# Nanobody design against a putative quinol monooxygenase from Pontibacter

Target sequence: MLYIIGIIKIQSEAIETLLALFEPLVSATRLEPGCHRYEVHRTTSDPAVFIMMEEFQSEEDFQAHSQSEHFQKFASSIQPLLAEPLQIYITQQIF

Starting nanobody, numbered sequentially along the chain: EVQLVESGGGVVQPGGSLRLSCVASRIISRDDNMAWYRQTPGNQRDWLATIYPLDDKLYADSVKGRFTVSRDNAKNTVYLQMNSLRPEDTALYYCRDNRRGYWGQGTLVTVSS

Here is the predicted structure of the unmutated complex.
Amino acid sequence: MLYIIGIIKIQSEAIETLLALFEPLVSATRLEPGCHRYEVHRTTSDPAVFIMMEEFQSEEDFQAHSQSEHFQKFASSIQPLLAEPLQIYITQQIF
Amino acid sequence: EVQLVESGGGVVQPGGSLRLSCVASRIISRDDNMAWYRQTPGNQRDWLATIYPLDDKLYADSVKGRFTVSRDNAKNTVYLQMNSLRPEDTALYYCRDNRRGYWGQGTLVTVSS
Repeated sequence: MLYIIGIIKIQSEAIETLLALFEPLVSATRLEPGCHRYEVHRTTSDPAVFIMMEEFQSEEDFQAHSQSEHFQKFASSIQPLLAEPLQIYITQQIF
Repeated sequence: EVQLVESGGGVVQPGGSLRLSCVASRIISRDDNMAWYRQTPGNQRDWLATIYPLDDKLYADSVKGRFTVSRDNAKNTVYLQMNSLRPEDTALYYCRDNRRGYWGQGTLVTVSS
């Protein structure tokens, strides 16, 4: 099981655009055979900061996700809207 | 703190190729998030490509199919292979350590006949 944490800091004026872009990404990602969890969380302290909480069966399944059309389209679309570059952490559970 | 040094820029004819290198002062791992940007005078830096953890790659539409980002972790180096170069690719090219926010000083690419 591969655990992914993504941090998206968006420009304040682009929040509604990001919310609209999440919907097709999440819907398509949850249909991937290797996807066990795919959630978008917004921080309570900053409405422009979002946390992706993801679980994939394997590194191969995560790579299939990252190479998918739905992910590539999302990632490319948000690049000009970011306040800071996307942060992606590959993690494993230790407790 | 991280120092990034770009190299491999130069003058090339349209349709030519160049390979840029970005050498980091610390170990680059498969978990690092490294990017290439370019800048023309009077403009903001334009994002070109990012190499993410597990060597996943993302490209701007303007360079997709012509540019390839890669890394060699044994050499602490990120590369940008640029093919089918056009005059509009003339710019100062930067690499960036996205996780830590460091920029290199840049390497100049000039595409002219």

All structures and outcomes here are computed predictions, not laboratory measurements.

1. D56F/K57T, in CDR2, ranked far higher than the starting design. Binder D56 had hydrogen-bonded to target S66, whereas F56 lay against S66 and also reached target F62, F71 and I88. Position 57 only grazed target Q72 before and after, and binder L58 lost its contact with Q72. Covering a hydrophobic patch with an aromatic ring probably drove the gain, although neither change was tested alone. This mutant became the current lead.

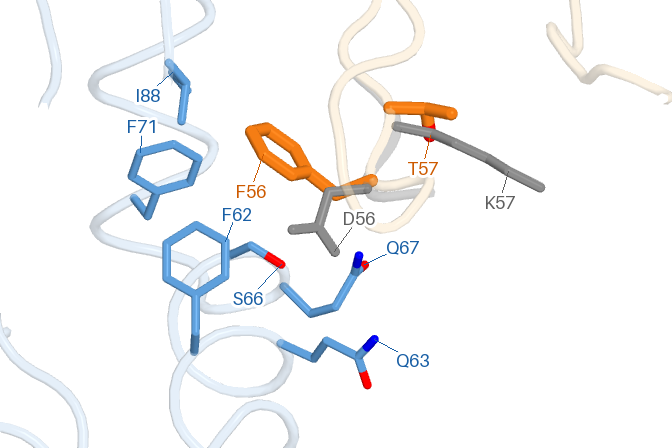
D56F/K57T, with old side chains in gray, new ones in orange, and target residues including F62, S66, F71 and I88 in blue. Throughout, dashed lines are the polar contacts of just the one model drawn; the description keeps to bonds found in a majority of the models.

2. S29T was predicted to be beneficial. Neither serine nor threonine at this CDR1 position made lasting contact with the target, so the contacts do not explain the gain. The change was carried forward.

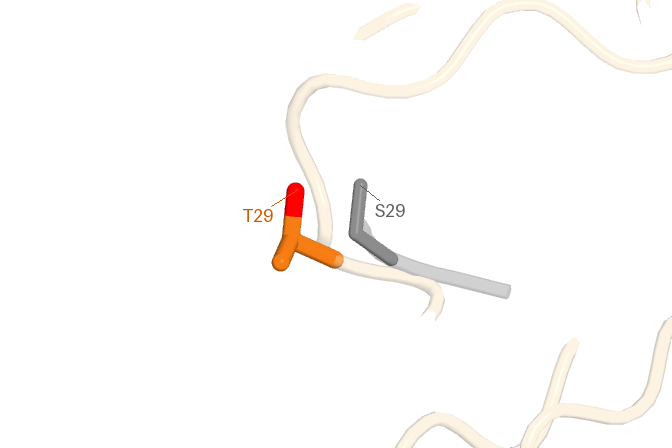
S29T, with no target residue near enough to be drawn.

3. With F56Y, the modelled interface deteriorated. The tyrosine ring still met target F62, S66 and F71 but no longer reached I88. Its hydroxyl may have suited this largely nonpolar site poorly, and the current lead kept F56.

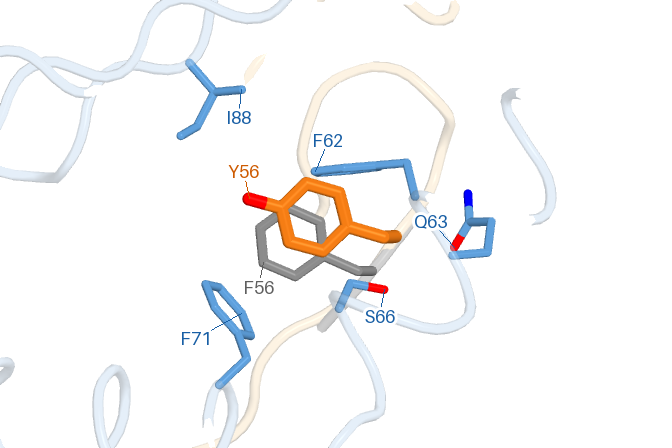
F56Y beside target F62, Q63, S66, F71 and I88.

4. L54K, in CDR2, ranked far lower than the current lead. Lysine preserved the contacts with target E59 and I90 and the backbone hydrogen bond to Q63, but lost target F62. Among several shifts elsewhere, the salt bridge between binder R30 and target E59 disappeared. Despite the nearby glutamate, this site appeared to favor a hydrophobic side chain over a positive charge.

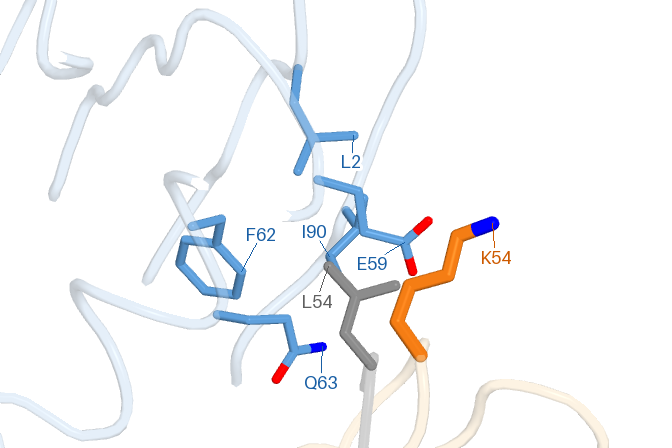
L54K among target L2, E59, F62, Q63 and I90.

5. P53G/R99Y was inferior by the score. In CDR2, proline had rested against target I88 and I90, while glycine only brushed I90. In CDR3, tyrosine kept arginine's contact with target Y89 but not its hydrogen bond to the I88 backbone. Binder L54 also lost target F62. A looser CDR2, the missing bond or both could have been responsible, and neither change was kept.

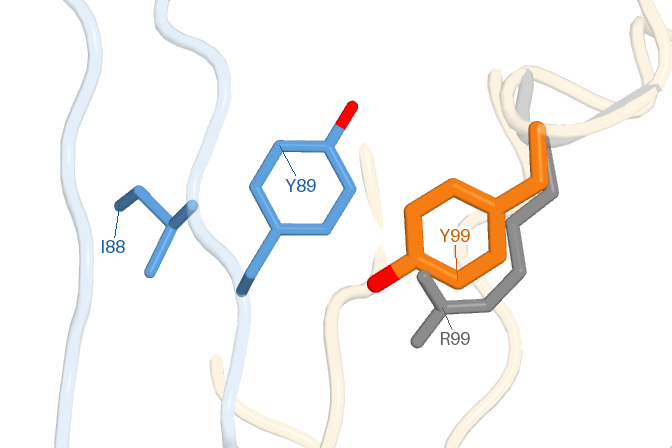
R99Y near target I88 and Y89, with the old binder superimposed on the new pose.

6. R96K, in CDR3, was predicted to be neutral. Both side chains made only glancing contact with target P85, so exchanging one positive residue for another at the margin probably altered little. The current lead retained R96.

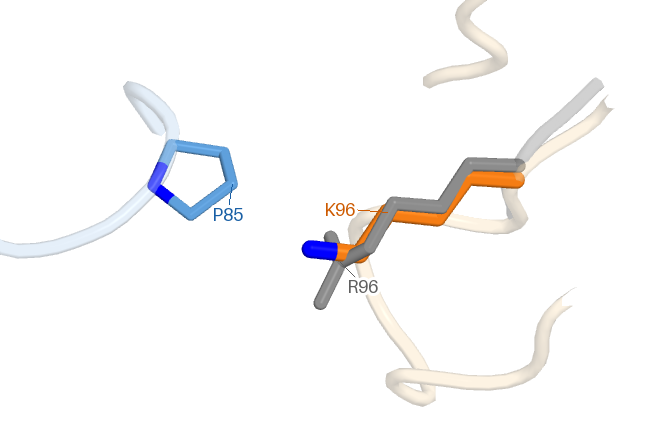
R96K next to target P85.

7. N33Q, in CDR1, improved the modelled interface. Asparagine had hydrogen-bonded to the backbone of target L86. Glutamine kept that bond, also bonded to the I88 backbone and lay against Q87, while binder R99 gained a hydrogen bond to target Q87. The extra methylene probably let the amide reach more of the strand's exposed backbone. This mutant became the current lead.

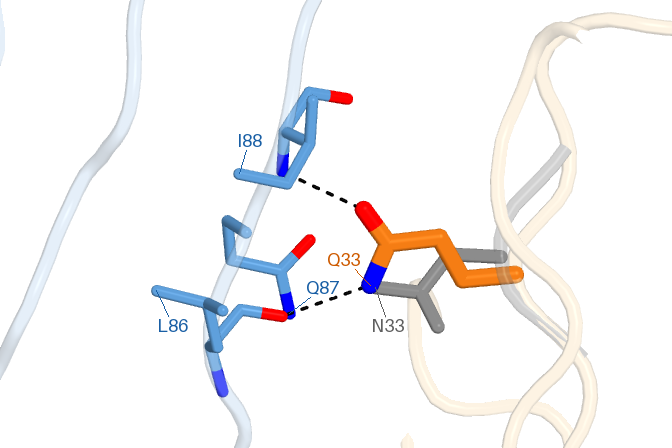
N33Q alongside target L86, Q87 and I88.

8. L58Y, in CDR2, ranked lower and was dropped. Leucine had touched target A75, and tyrosine added contacts with F71 and Q72 and a hydrogen bond to the S66 backbone. However, binder F56 lost target F71. The larger ring may have competed with F56 for that surface, costing more than its new contacts supplied.

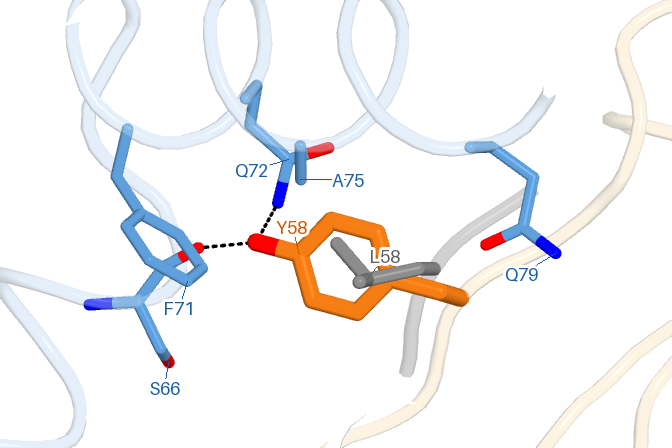
L58Y with target S66, F71, Q72, A75 and Q79.

9. Q33W/N98Y was predicted to be strongly deleterious. Tryptophan spread over target Q87, I88 and Y89 and still bonded to the I88 backbone, but lost the bond to L86. In CDR3, Y98 stayed against target P85 without the backbone hydrogen bond that N98 had made to Q87. Binder R99 lost its bonds to target Q87 and I88, and binder F56 lost target F62. The added bulk seemed to disrupt the polar network, though this mutant alone could not apportion the blame.

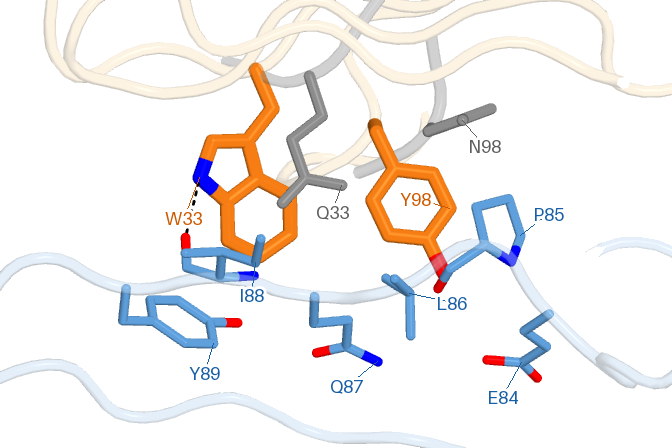
Q33W/N98Y along target residues E84 to Y89.

10. L54Q was inferior to the current lead by the score. Glutamine kept the contacts with target E59 and I90 and added a side-chain hydrogen bond to Q63, yet it lost F62, as lysine had. Binder Q33 also came away from target Q87. The new bond apparently did not repay the loss of leucine's nonpolar contact.

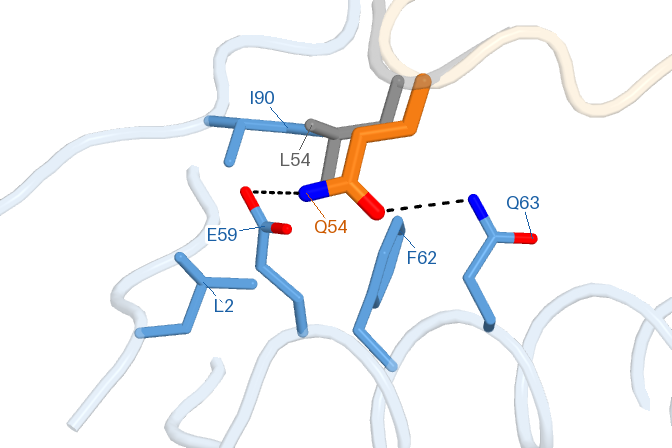
L54Q among target L2, E59, F62, Q63 and I90.

11. The modelled interface deteriorated with R96M/N98M. M96 remained at the fringe of target P85, and M98 preserved both the P85 contact and the backbone hydrogen bond to target Q87. The contacts leave the decline unexplained, and both changes were discarded.

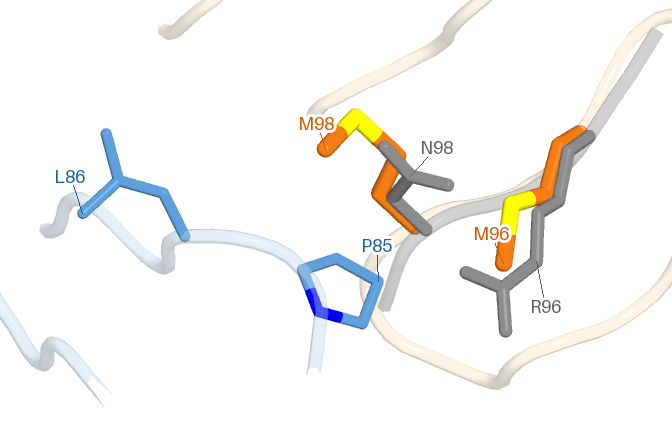
R96M/N98M near target P85 and L86.

12. N98Y on its own ranked far lower. Tyrosine still touched target P85, but the backbone hydrogen bond to Q87 was gone. Binder Q33 and R99 also lost their interactions with target Q87, and binder L54 its bond to target Q63. The ring may have shifted the binder out of position, and it was enough to cause a large decline without Q33W.

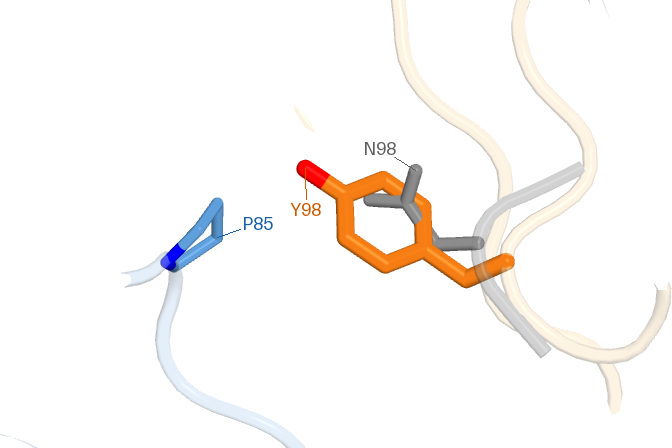
N98Y beside target P85, with the old binder superimposed on the new pose.

13. L58G was predicted to be deleterious. Removing the side chain gave up the contact with target A75 and left only a faint one with Q72. Since tyrosine had also fared worse, a medium-sized hydrophobic residue seemed the better fit, and L58 stayed.

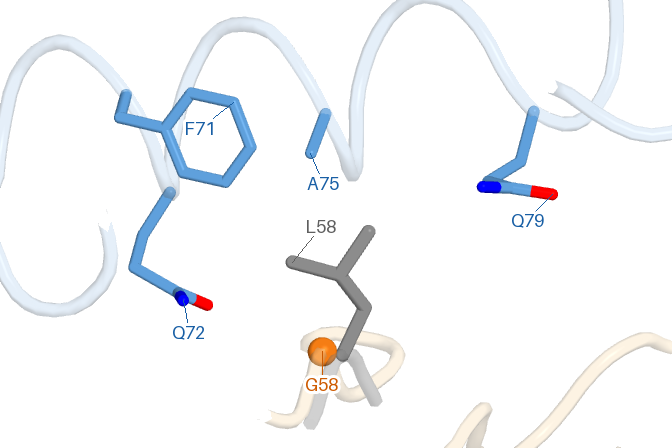
L58G with target F71, Q72, A75 and Q79.

14. Y52V, in CDR2, made the modelled interface deteriorate sharply. Tyrosine had covered target L86 and I88, whereas valine scarcely reached I88. Nearby, binder L54 lost target F62 and its bond to Q63, and target F71 was contacted by binder L58 instead of F56. The large ring probably both covered the hydrophobic surface and held the rest of the loop in place.

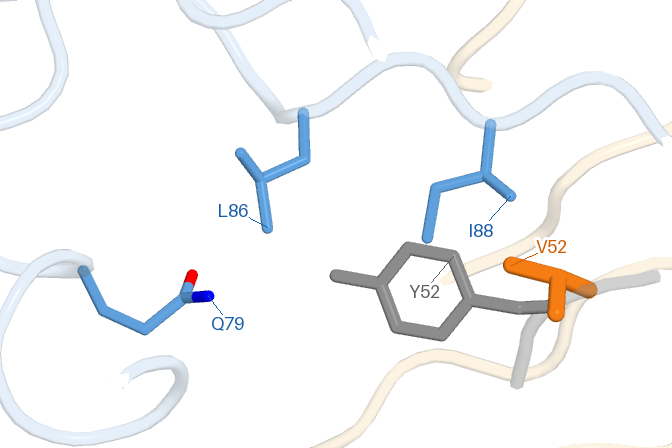
Y52V near target Q79, L86 and I88.

15. Q33W alone was far inferior by the score. Tryptophan lay across target Q87, I88 and Y89 but made none of glutamine's hydrogen bonds to the target backbone. Binder N98 and R99 lost their bonds to the strand as well. Broader contact appeared to be a poor substitute for this network, and each half of Q33W/N98Y had now been damaging in isolation.

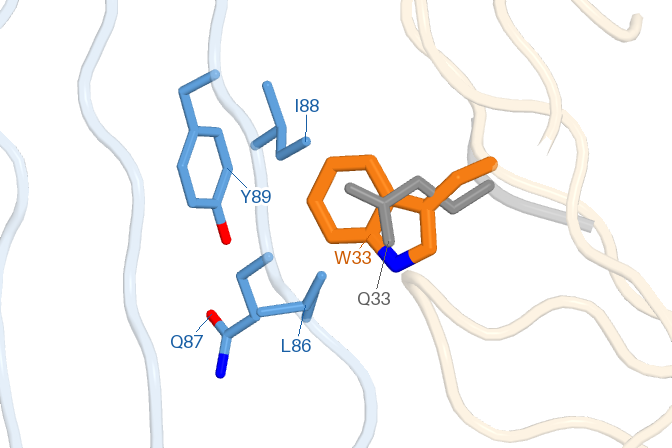
Q33W alongside target L86, Q87, I88 and Y89.

16. R99F ranked far below the current lead. Phenylalanine touched target Q87 and Y89, but its side chain could not reproduce arginine's hydrogen bonds to Q87 and the I88 backbone. Binder Q33 and N98 also lost their hold on target Q87, suggesting that these polar residues supported one another.

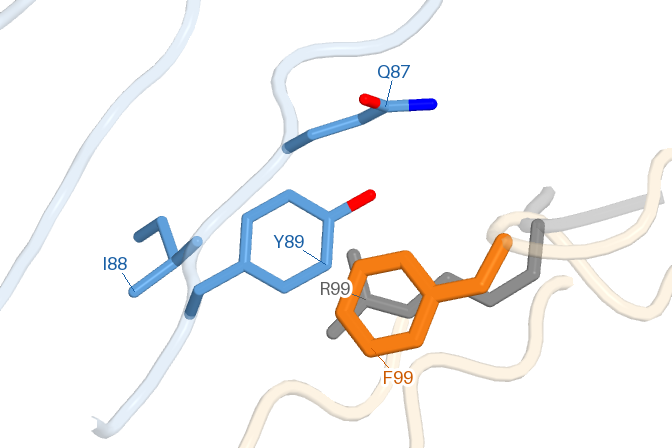
R99F beside target Q87, I88 and Y89.

17. R99T was predicted to be highly deleterious. Threonine made no persistent contact, forfeiting the hydrogen bonds to target Q87 and I88 and the contact with Y89. Although polar, it was probably too short to reach the strand. The current lead kept R99.

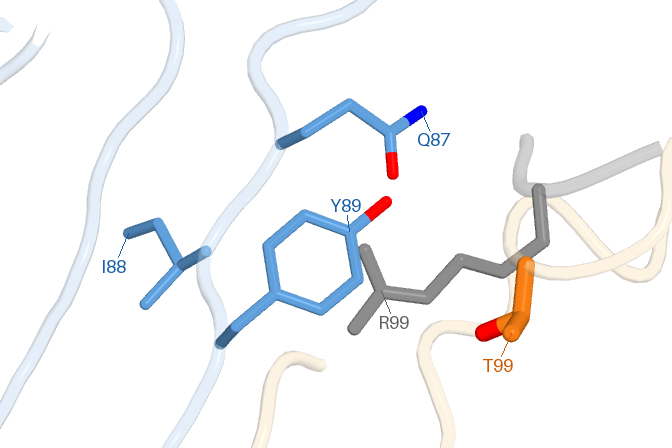
R99T with target Q87, I88 and Y89.

The best design overall was mutant 7, which carried S29T/N33Q/D56F/K57T. It ranked far higher than the starting nanobody, and its interface was predicted with confidence.

Final sequence: EVQLVESGGGVVQPGGSLRLSCVASRIITRDDQMAWYRQTPGNQRDWLATIYPLDFTLYADSVKGRFTVSRDNAKNTVYLQMNSLRPEDTALYYCRDNRRGYWGQGTLVTVSS

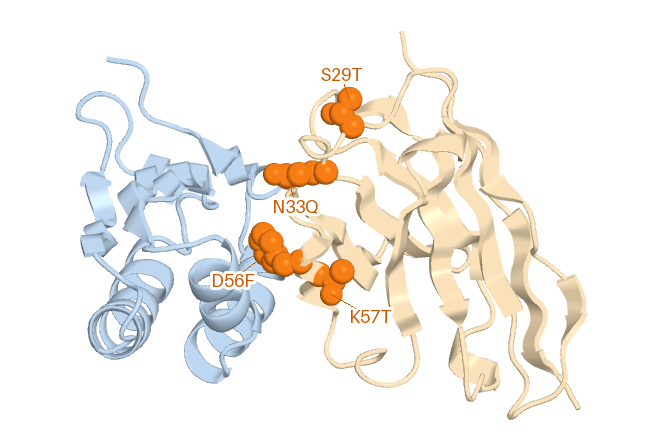
The final complex, with the target in pale blue, the binder in pale orange and the side chains that differ from the start as orange spheres.

The predictions favor a binder that combines a hydrophobic CDR2 with polar contacts along the target's strand. In CDR2, they favor phenylalanine at 56 against target F62, F71 and I88, tyrosine at 52 over target L86 and I88, leucine at 54 against target F62 and I90, and leucine at 58 on target A75. Binder P53 and framework W47 touched target I90 and Q79 respectively, but neither was tested individually.

Along the strand, the predictions favor side chains long enough to hydrogen-bond to the target backbone: glutamine at binder position 33 for target L86 and I88, and arginine at 99 for target I88, with further contacts to Q87 and Y89. A compact asparagine suits binder position 98, beside target P85 and Q87. Binder position 96 accepts arginine or lysine, and threonine is preferred at 29 for no evident structural reason.

The changes to avoid, by these predictions, are aromatic rings at binder positions 33, 98 and 99, charged or polar residues at 54, tyrosine at 56 or 58, and small side chains at 52, 58 or 99. Added contacts tended not to help when they cost existing hydrogen bonds to the strand or the hold on target F62 and F71.